Designing a minibinder against coactosin-like protein: a review of candidate mutations

Target, coactosin-like protein: MVAVDRDGLFSAYEAVRDDKTEEEWALFGYDDSNTVVHLKSGSQYDDFLTELKDEERCYAYLRIQSGDELSKRAKFVFVAWIGENVSGMKKAKVGTDKSSVKAVLKNFAIEISTGEKHELELEEVRAAVRKAGGANYGTGQ
Starting design, a 63-residue minibinder: DNFDPPTDRTVKRLMVMVEITDQEITRLQQLGPRANAARIRELQAILETLKRITEAVLEAAAQ

Predicted starting complex, target first:
């Protein structure tokens, strides 16, 4: 089981969920001891995208404003980023570790696991959130 | 970290099982973690076993 800084992760996660903060995303990754920790938060989506490297693996929690003109509601997205140049062992470890991260970052509308930045462009993510909301008849939201 | 074909096939099969187990845990947690606590614990035990097997296979392949 991977070590997780639960307090650090939860604090950053709560800040992104809190309407009163300016934090719109939080990035989590492995420290030198292979513990998953909070790395950085920010308010600008393009800054989040610049953190994603082909040589790196990480996780993110995103606040995405709904495109619904009748209701401007925040939706939350969990991301597992697996850069293309990450070793096969590290890629497999993301797959086995992310459940431990999601046990702390519990509330999200969708999960995106990818090494392709274009899948994380803001409009692509908004579209994925809308599709999940429209297709999610049996589970609530 | 390319693997020989039998090892690569084994890792891929393990990762499919890991992903299926992970997604079911996520689904149950979102539906109602308290109502589904027993099933979630069962799946978490299975997932932990699958992680250990995957790690052993990857460790052996790194030799």
């Amino acid at each position: 089981m991977v070590a997780v800084d639960r307090d650090g992760l939860f604090s950053a996660y709560e800040a992104v969920r809190d309407d009163k903060t300016e934090e719109e995303w939080a990035l989590f990754g492995y420290d030198d001891s292979n513990t998953v920790v909070h790395l950085k938060s920010g308010s600008q989506y393009d800054d989040f995208l610049t953190e994603l490297k082909d040589e790196e693996r990480c996780y993110a929690y995103l606040r995405i404003q709904s495109g619904d003109e009748l209701s401007k509601r925040a939706k939350f997205v969990f991301v597992a980023w697996i850069g293309e140049n990450v070793s096969g062992m590290k890629k497999a470890k993301v797959g086995t570790d992310k459940s431990s991260v999601k046990a702390v970052l519990k509330n999200f509308a969708i999960e995106i696991s990818t090494g392709e930045k274009h899948e994380l462009e803001l409009e692509e993510v908004r579209a994925a959130v809308r599709k999940a909301g429209g297709a999610n008849y049996g589970t609530g939201q | 970290d390319n693997f020989d074909p039998p090892t690569d096939r084994t890792v891929k099969r393990l990762m499919v099982m890991v992903e299926i187990t992970d997604q079911e845990i996520t689904r149950l947690q979102q539906l109602g973690p308290r109502a589904n606590a027993a099933r979630i614990r069962e799946l978490q035990a299975i997932l932990e076993t699958l992680k250990r097997i995957t790690e052993a296979v990857l460790e052996a392949a790194a030799q």

Coactosin-like protein is an actin-binding protein. The structures here are computed, and every verdict on binding is likewise a prediction drawn from a modelled interface, not a measurement.

The site is centred on a helical stretch of the target running from Gly88 to Ala103. It mixes small residues (Gly88, Ala92, Gly95, Thr96, Ser99) with the greasy Met89 and several lysines (Lys91, Lys93, Lys98, Lys102). Lys106 and Phe108 lie in loops nearby, and Glu111, on a strand, adds a negative charge. A binder here has to cover small, shallow side chains while coping with a mostly positive surface.

The starting design meets this site with two helices. On helix 1, Met15 packs against target Ala92, Gly95 and Thr96, and Val18 against Thr96. Glu19 forms a salt bridge with target Lys98 and Asp22 one with Lys102, though both acids sit close to target Glu111. Gln23 hydrogen-bonds to Glu111, and Thr26 hydrogen-bonds to Lys102 and packs on Phe108. On helix 2, the side chain of Glu48 hydrogen-bonds to the backbone of target Met1. Lys51 packs on Thr96, hydrogen-bonds to its backbone and also to Ser99. Glu55 forms a salt bridge with Lys93, and Leu58 packs on Met89.

Each candidate below changes the best design so far, and its mutations are kept only if predicted binding improves.

1. The first candidate carries Leu47→Glu, on helix 2, and is predicted to impair binding severely. In the starting design Leu47 makes only light contact with target Ser99. With Glu47 the model finds no placement it can trust, so there are no new contacts to read. A likely reason is that a charged side chain replaces a greasy one at the edge of the interface. The starting design stands.

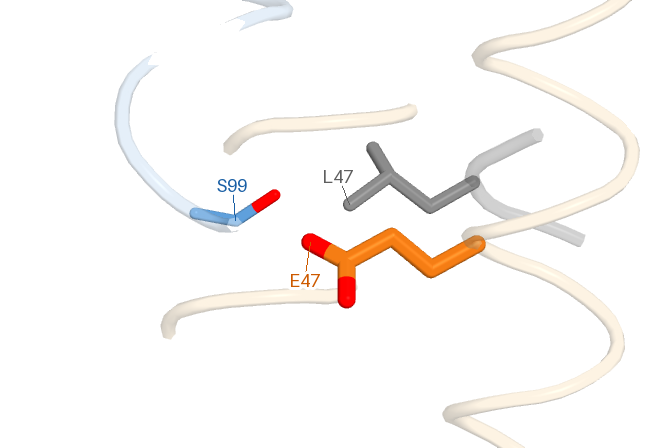
Leu47→Glu on the binder, shown with target Ser99. The close-ups each come from a single predicted structure, whose polar contacts are dashed; the text counts only contacts that most of the models share.

2. Asp1→Ala + Leu58→Ala come next, one in the N-terminal loop and one on helix 2. Predicted binding is reduced, though less drastically than in the first candidate. Asp1 had only brushed target Ser87, Gly88 and Met89, whereas Leu58 packed on Met89. The variant has no dependable pose. Alanine is probably too small to replace leucine against Met89, but the two mutations were not separated. Neither is kept.

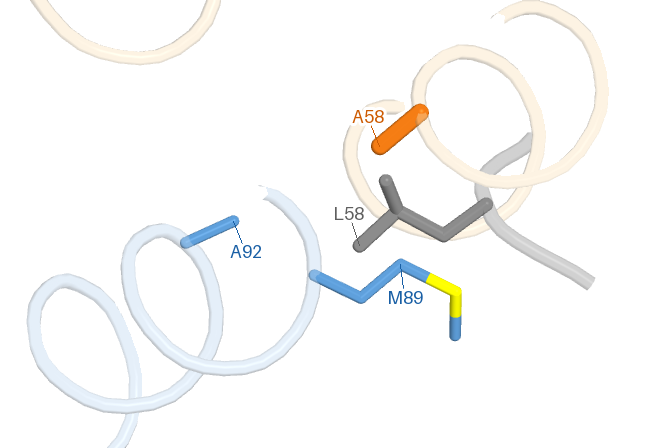
Leu58→Ala on the binder, shown with target Met89 and Ala92.

3. Val18→Phe, in the middle of helix 1, is predicted to improve binding by a large margin. Val18 packed on target Thr96; Phe18 packs on Ala92 and Gly95. Elsewhere, Asp22 gains a salt bridge with target Lys98, Ile25 now packs on Ser99, and Leu47 packs on Thr96. The larger aromatic side chain plausibly covers more of this small-residue surface than valine could. Phe18 is carried forward.

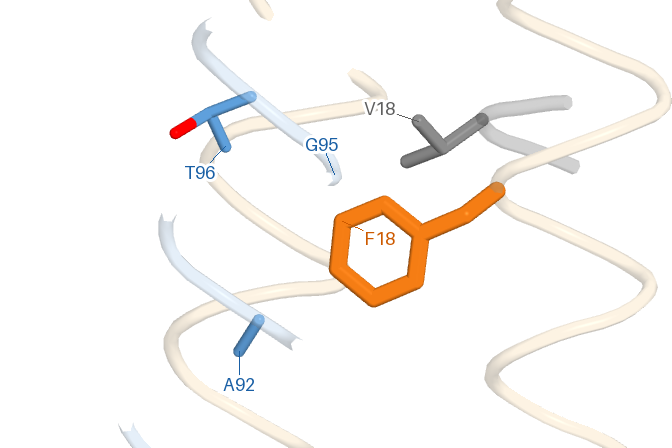
Val18→Phe on the binder, shown with target Ala92, Gly95 and Thr96.

4. Lys51→Tyr + Glu55→Asp, both on helix 2, are predicted to improve binding, this time by a plain rather than a large step. Lys51 had packed on target Ala92, Lys93 and Thr96; Tyr51 packs on Met89, Ala92 and Lys93. Residue 55 rests on Met89 before and after. Met15 also gains packing on Ala92, and Phe18 on Thr96. An aromatic ring may suit this mixed surface better than a lysine, which brings a positive charge towards Lys93. The pair was tested together, so the gain cannot be assigned to either mutation. Both are carried forward.

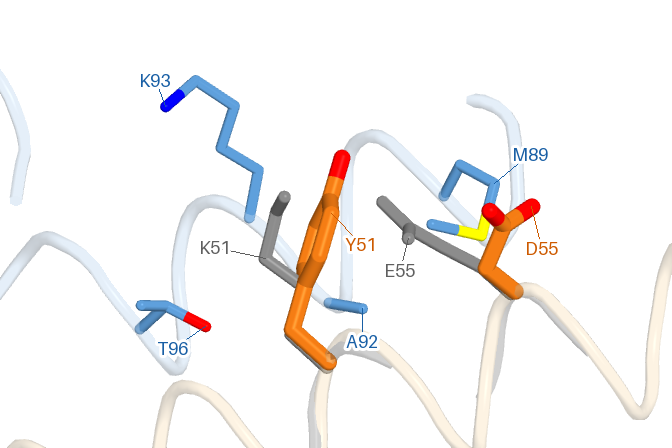
Lys51→Tyr and Glu55→Asp on the binder, shown with target Met89, Ala92, Lys93 and Thr96.

5. With Phe18→Leu + Gln44→Phe, one mutation on each helix, predicted binding is sharply reduced. Phe18 had packed on target Ala92, Gly95 and Thr96, while Leu18 makes only slight contact with Ala92 and Thr96. Phe44 does gain packing on Met1, Ser99 and Ser100, where Gln44 had little. Gln29 loses its side-chain hydrogen bond to the backbone of Ser99. The smaller leucine probably leaves the surface under Phe18 poorly covered, though the pair does not isolate that effect. The best design so far is unchanged.

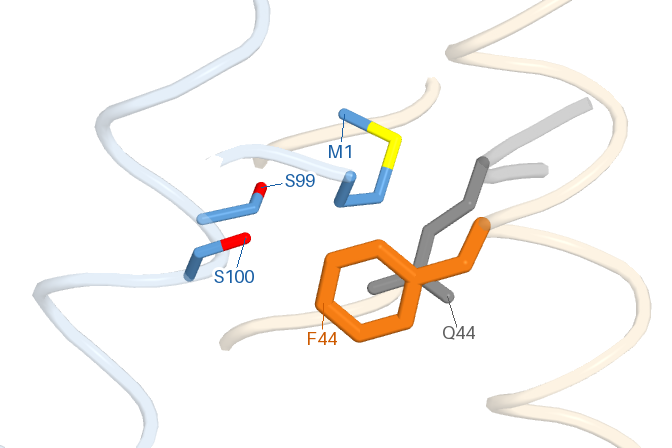
Gln44→Phe on the binder, shown with target Met1, Ser99 and Ser100.

6. Tyr51→Phe + Leu58→Phe, both on helix 2, are predicted to impair binding severely. Before the change, Tyr51 packed on target Met89, Ala92 and Lys93, and Leu58 on Gly88 and Met89. Afterwards the model is unsure where the binder sits. Phe51 lacks tyrosine's polar hydroxyl and Phe58 is bulkier than leucine, but the contacts do not show which matters. Both mutations are dropped.

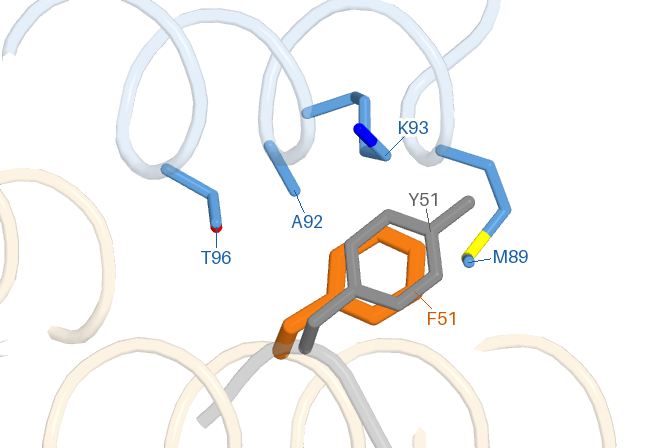
Tyr51→Phe on the binder, shown with target Met89, Ala92, Lys93 and Thr96.

7. Tyr51→Lys + Thr54→Leu, again on helix 2, leave predicted binding much reduced. Tyr51 held the same three target residues as before, and Thr54 packed on Ala92. No reliable pose emerges for the variant. Lysine gives up the aromatic ring and puts a positive charge near target Lys93, which may contribute; the part played by Leu54 is unknown. Tyr51 and Thr54 remain.

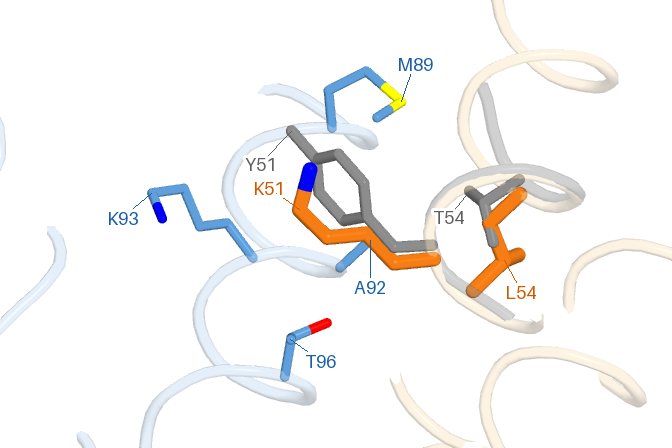
Tyr51→Lys and Thr54→Leu on the binder, laid onto the earlier pose, with target Met89, Ala92, Lys93 and Thr96.

8. Ile25→Met, alone on helix 1, is predicted to impair binding, by a plain but not a large amount. Both residues pack on target Ser99, and Met15 even gains packing on Lys91. The listed contacts therefore do not explain the loss. Ile25 stays.

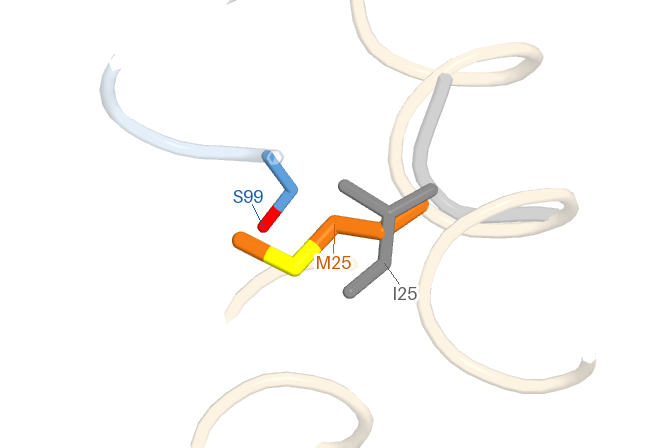
Ile25→Met on the binder, shown with target Ser99.

9. Glu19→Arg + Tyr51→Leu change one residue on each helix, and predicted binding falls a long way. Glu19 had a salt bridge with target Lys98 while sitting close to Glu111, and Tyr51 packed on Met89, Ala92 and Lys93. The variant's pose is too uncertain to give contacts. Arginine would bring a like charge to Lys98, and leucine would remove the aromatic ring; either could hurt, and the pair does not say which does. The best design so far keeps Glu19 and Tyr51.

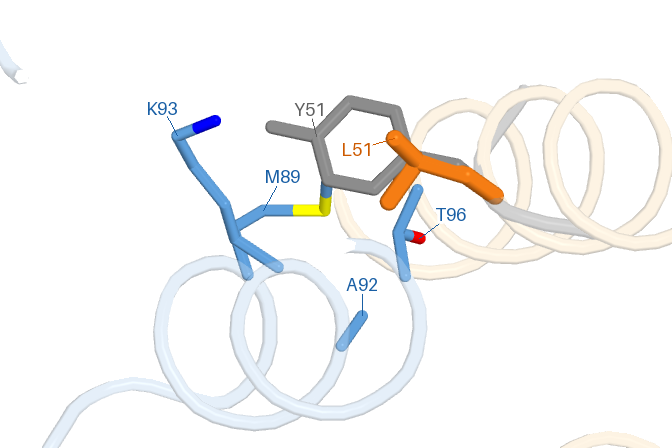
Tyr51→Leu on the binder, laid onto the earlier pose, with target Met89, Ala92, Lys93 and Thr96.

10. Pro33→Glu + Leu47→Gln, both on helix 2, are predicted to improve binding by a plain step. Pro33 had no lasting contact with the target, while Glu33 forms a salt bridge with Lys106. Residue 47 packs on Thr96 both as leucine and as glutamine. Around them, Met15 gains packing on Lys91, Gln44 a hydrogen bond to Ser99, and Tyr51 packing on Thr96. The new opposite-charge pairing at Lys106 is the clearest candidate explanation, but the mutations were not tested apart. Both are carried forward.

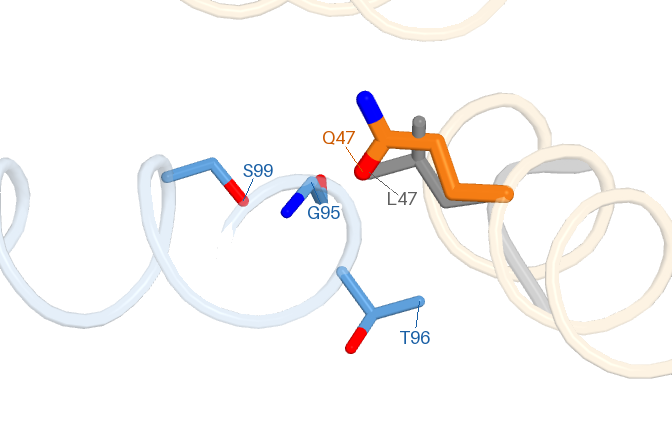
Leu47→Gln on the binder, shown with target Gly95, Thr96 and Ser99.

11. Phe18→Met + Ile25→Val, both on helix 1, are predicted to impair binding severely. Phe18 packed on target Ala92, Gly95 and Thr96; Met18 keeps only Ala92. Val25 still packs on Ser99, as Ile25 did. Losing the broad aromatic side chain is the likelier cause, though the smaller valine cannot be cleared. Neither mutation is adopted.

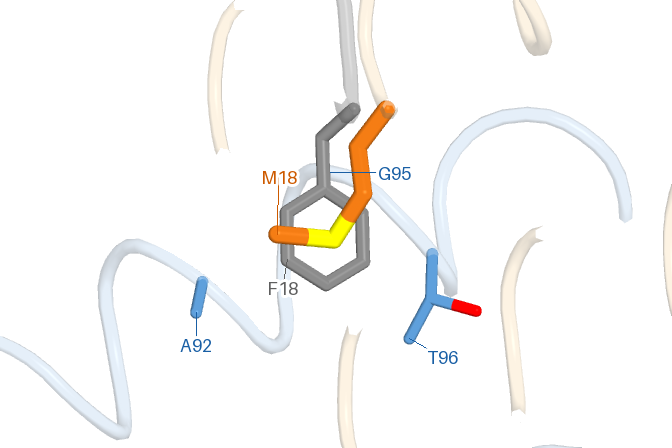
Phe18→Met on the binder, shown with target Ala92, Gly95 and Thr96.

12. Asp22→Glu, a single mutation on helix 1, causes a large drop in predicted binding. Asp22 packs on target Lys98 and forms salt bridges with Lys98 and Lys102, despite having Glu111 close by. Glu22 has the same charge, yet the model offers no trustworthy pose. The extra length of glutamate may fit poorly here, so negative charge alone does not seem to be enough. Asp22 is retained.

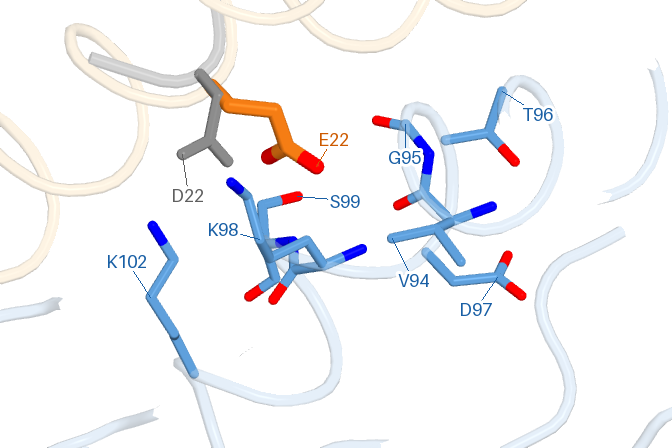
Asp22→Glu on the binder, laid onto the earlier pose, with target Val94 to Ser99 and Lys102.

13. Tyr51→Lys + Asp55→Glu restore the starting residues at two helix 2 positions, and predicted binding is greatly reduced. Tyr51 had packed on target Met89, Ala92, Lys93 and Thr96, and Asp55 on Met89. The variant's placement cannot be trusted. Loss of the aromatic ring is a reasonable suspect, but residue 55 changed as well. The best design so far keeps Tyr51 and Asp55.

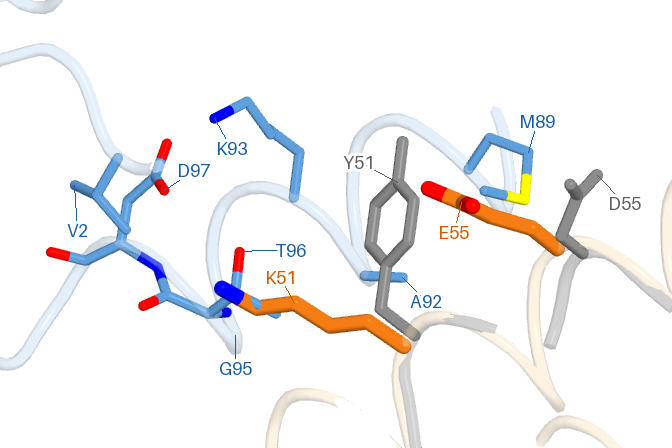
Tyr51→Lys and Asp55→Glu on the binder, laid onto the earlier pose, with target Val2, Met89, Ala92, Lys93, Gly95, Thr96 and Asp97.

14. Glu19→Asp + Leu58→Tyr, one on each helix, leave predicted binding essentially unchanged. The shorter Asp19 loses the salt bridge that Glu19 made with target Lys98. Tyr58 packs on Gly88 and Met89 just as Leu58 did, while Tyr51 lets go of Thr96. These losses appear to cost little overall, or to be offset in ways the contacts do not show. With no gain, neither mutation is kept.

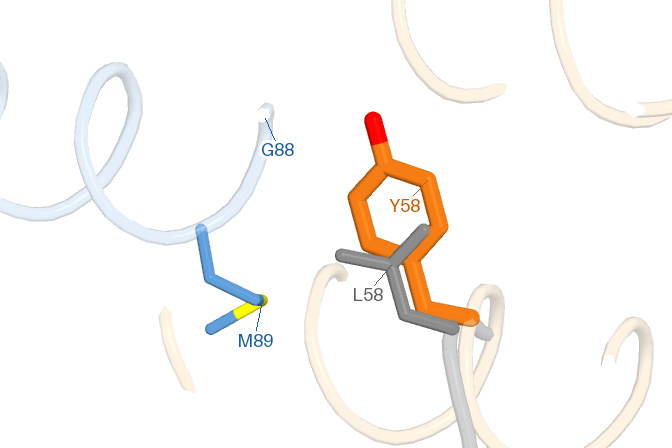
Leu58→Tyr on the binder, shown with target Gly88 and Met89.

15. Glu19→Asp is now tried alone, and predicted binding again holds about level. Asp19 has no steady contact with the target, so the salt bridge to Lys98 is lost here too. Asp22 also pairs with Lys98 in the best design so far, which may be why Glu19 can be spared. Glu19 remains, for want of a gain.

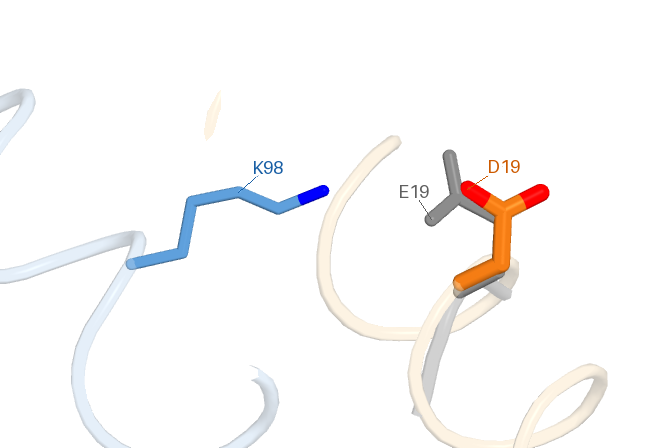
Glu19→Asp on the binder, shown with target Lys98.

16. Tyr51→Arg, a lone mutation on helix 2, is predicted to impair binding severely. Tyr51's packing on target Met89, Ala92, Lys93 and Thr96 gives way to Arg51 packing on Met1, with a side-chain hydrogen bond to the backbone of Thr96. The whole pose shifts: Phe18 loses Ala92 and Gly95, Met15 loses Lys91, and Phe3 picks up Gly88. A positive charge probably sits badly in this lysine-rich area. Because nothing else was changed, this result does belong to position 51. Tyr51 stays.

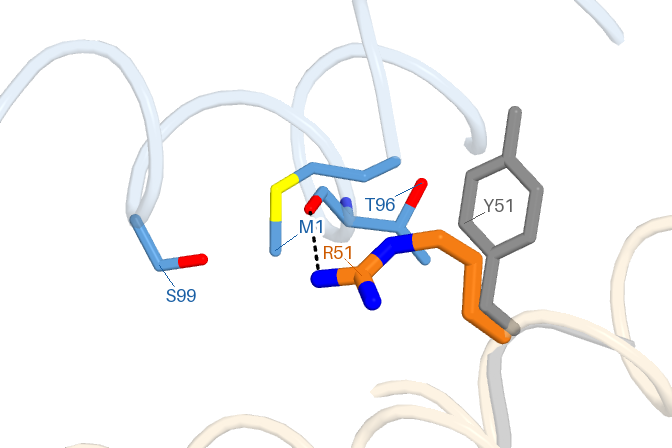
Tyr51→Arg on the binder, with the old binder laid onto the new pose and target Met1, Thr96 and Ser99 drawn.

17. Glu33→Lys + Glu48→Gln, both on helix 2, bring a large loss in predicted binding. Glu33 had its salt bridge with target Lys106; Lys33 has no steady partner. Glu48 had only grazed Thr96, whereas Gln48 packs on Glu84 and Lys91 and its side chain hydrogen-bonds to the backbone of Ile82. Those contacts belong to a different pose. Lys33 would face Lys106 with a like charge, which may help to unseat the original arrangement, but the two mutations are not separated. Both are rejected.

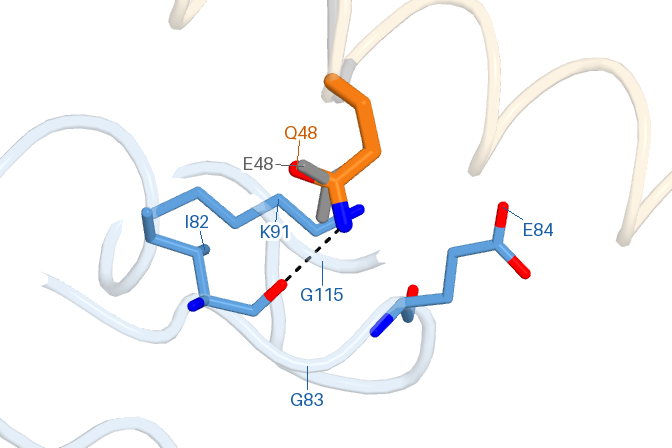
Glu48→Gln on the binder, with the old binder laid onto the new pose and target Ile82, Gly83, Glu84, Lys91 and Gly115 drawn.

The overall best is therefore the design from candidate 10, carrying Val18→Phe, Pro33→Glu, Leu47→Gln, Lys51→Tyr and Glu55→Asp. It is predicted to bind far better than the starting design, with a confident modelled interface.

Final design: DNFDPPTDRTVKRLMVMFEITDQEITRLQQLGERANAARIRELQAIQETLYRITDAVLEAAAQ

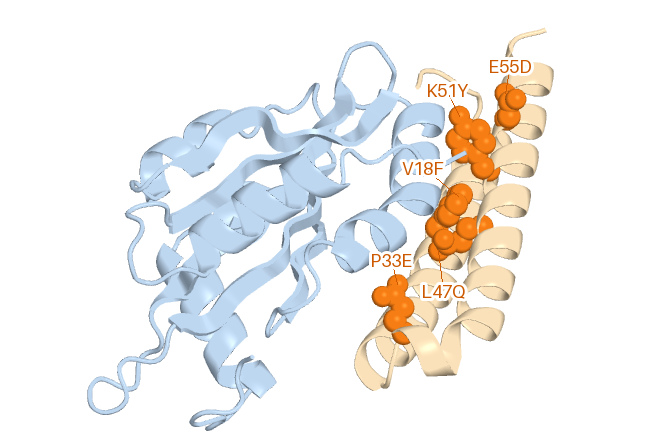
The whole complex, with the target in pale blue, the binder in pale orange, and side chains that differ from the starting design as orange spheres.

What this target wants from a binder

The predictions favor two aromatic anchors over the small-residue surface. At position 18, phenylalanine covers target Ala92, Gly95 and Thr96; it clearly surpasses valine, and candidates with leucine or methionine there fare badly, though always alongside a second mutation. At position 51, tyrosine spans Met89, Ala92, Lys93 and Thr96. Arginine is strongly disfavored on its own, and lysine, leucine and phenylalanine all appear in poor pairs.

Around these anchors, the lysines call for well-placed acids. Asp22 pairs with Lys98 and Lys102, and even glutamate is a poor substitute. Glu19 is more forgiving, since aspartate does about as well. Glu33, facing Lys106, arrived in an improved pair, and lysine there belongs to a failed one.

At the margins, the predictions favor isoleucine over methionine at position 25 beside Ser99. At position 47, near Thr96 and Ser99, neutral glutamine is acceptable within an improved pair, while glutamate was harmful in the starting design. Position 58 needs enough bulk to pack on Gly88 and Met89: leucine serves, tyrosine seems tolerated, and alanine and phenylalanine occur only in losing pairs.

Above all, the predictions advise against adding positive charge opposite the lysines, shrinking the side chain at position 18, or assuming that a matching charge can make up for the wrong length.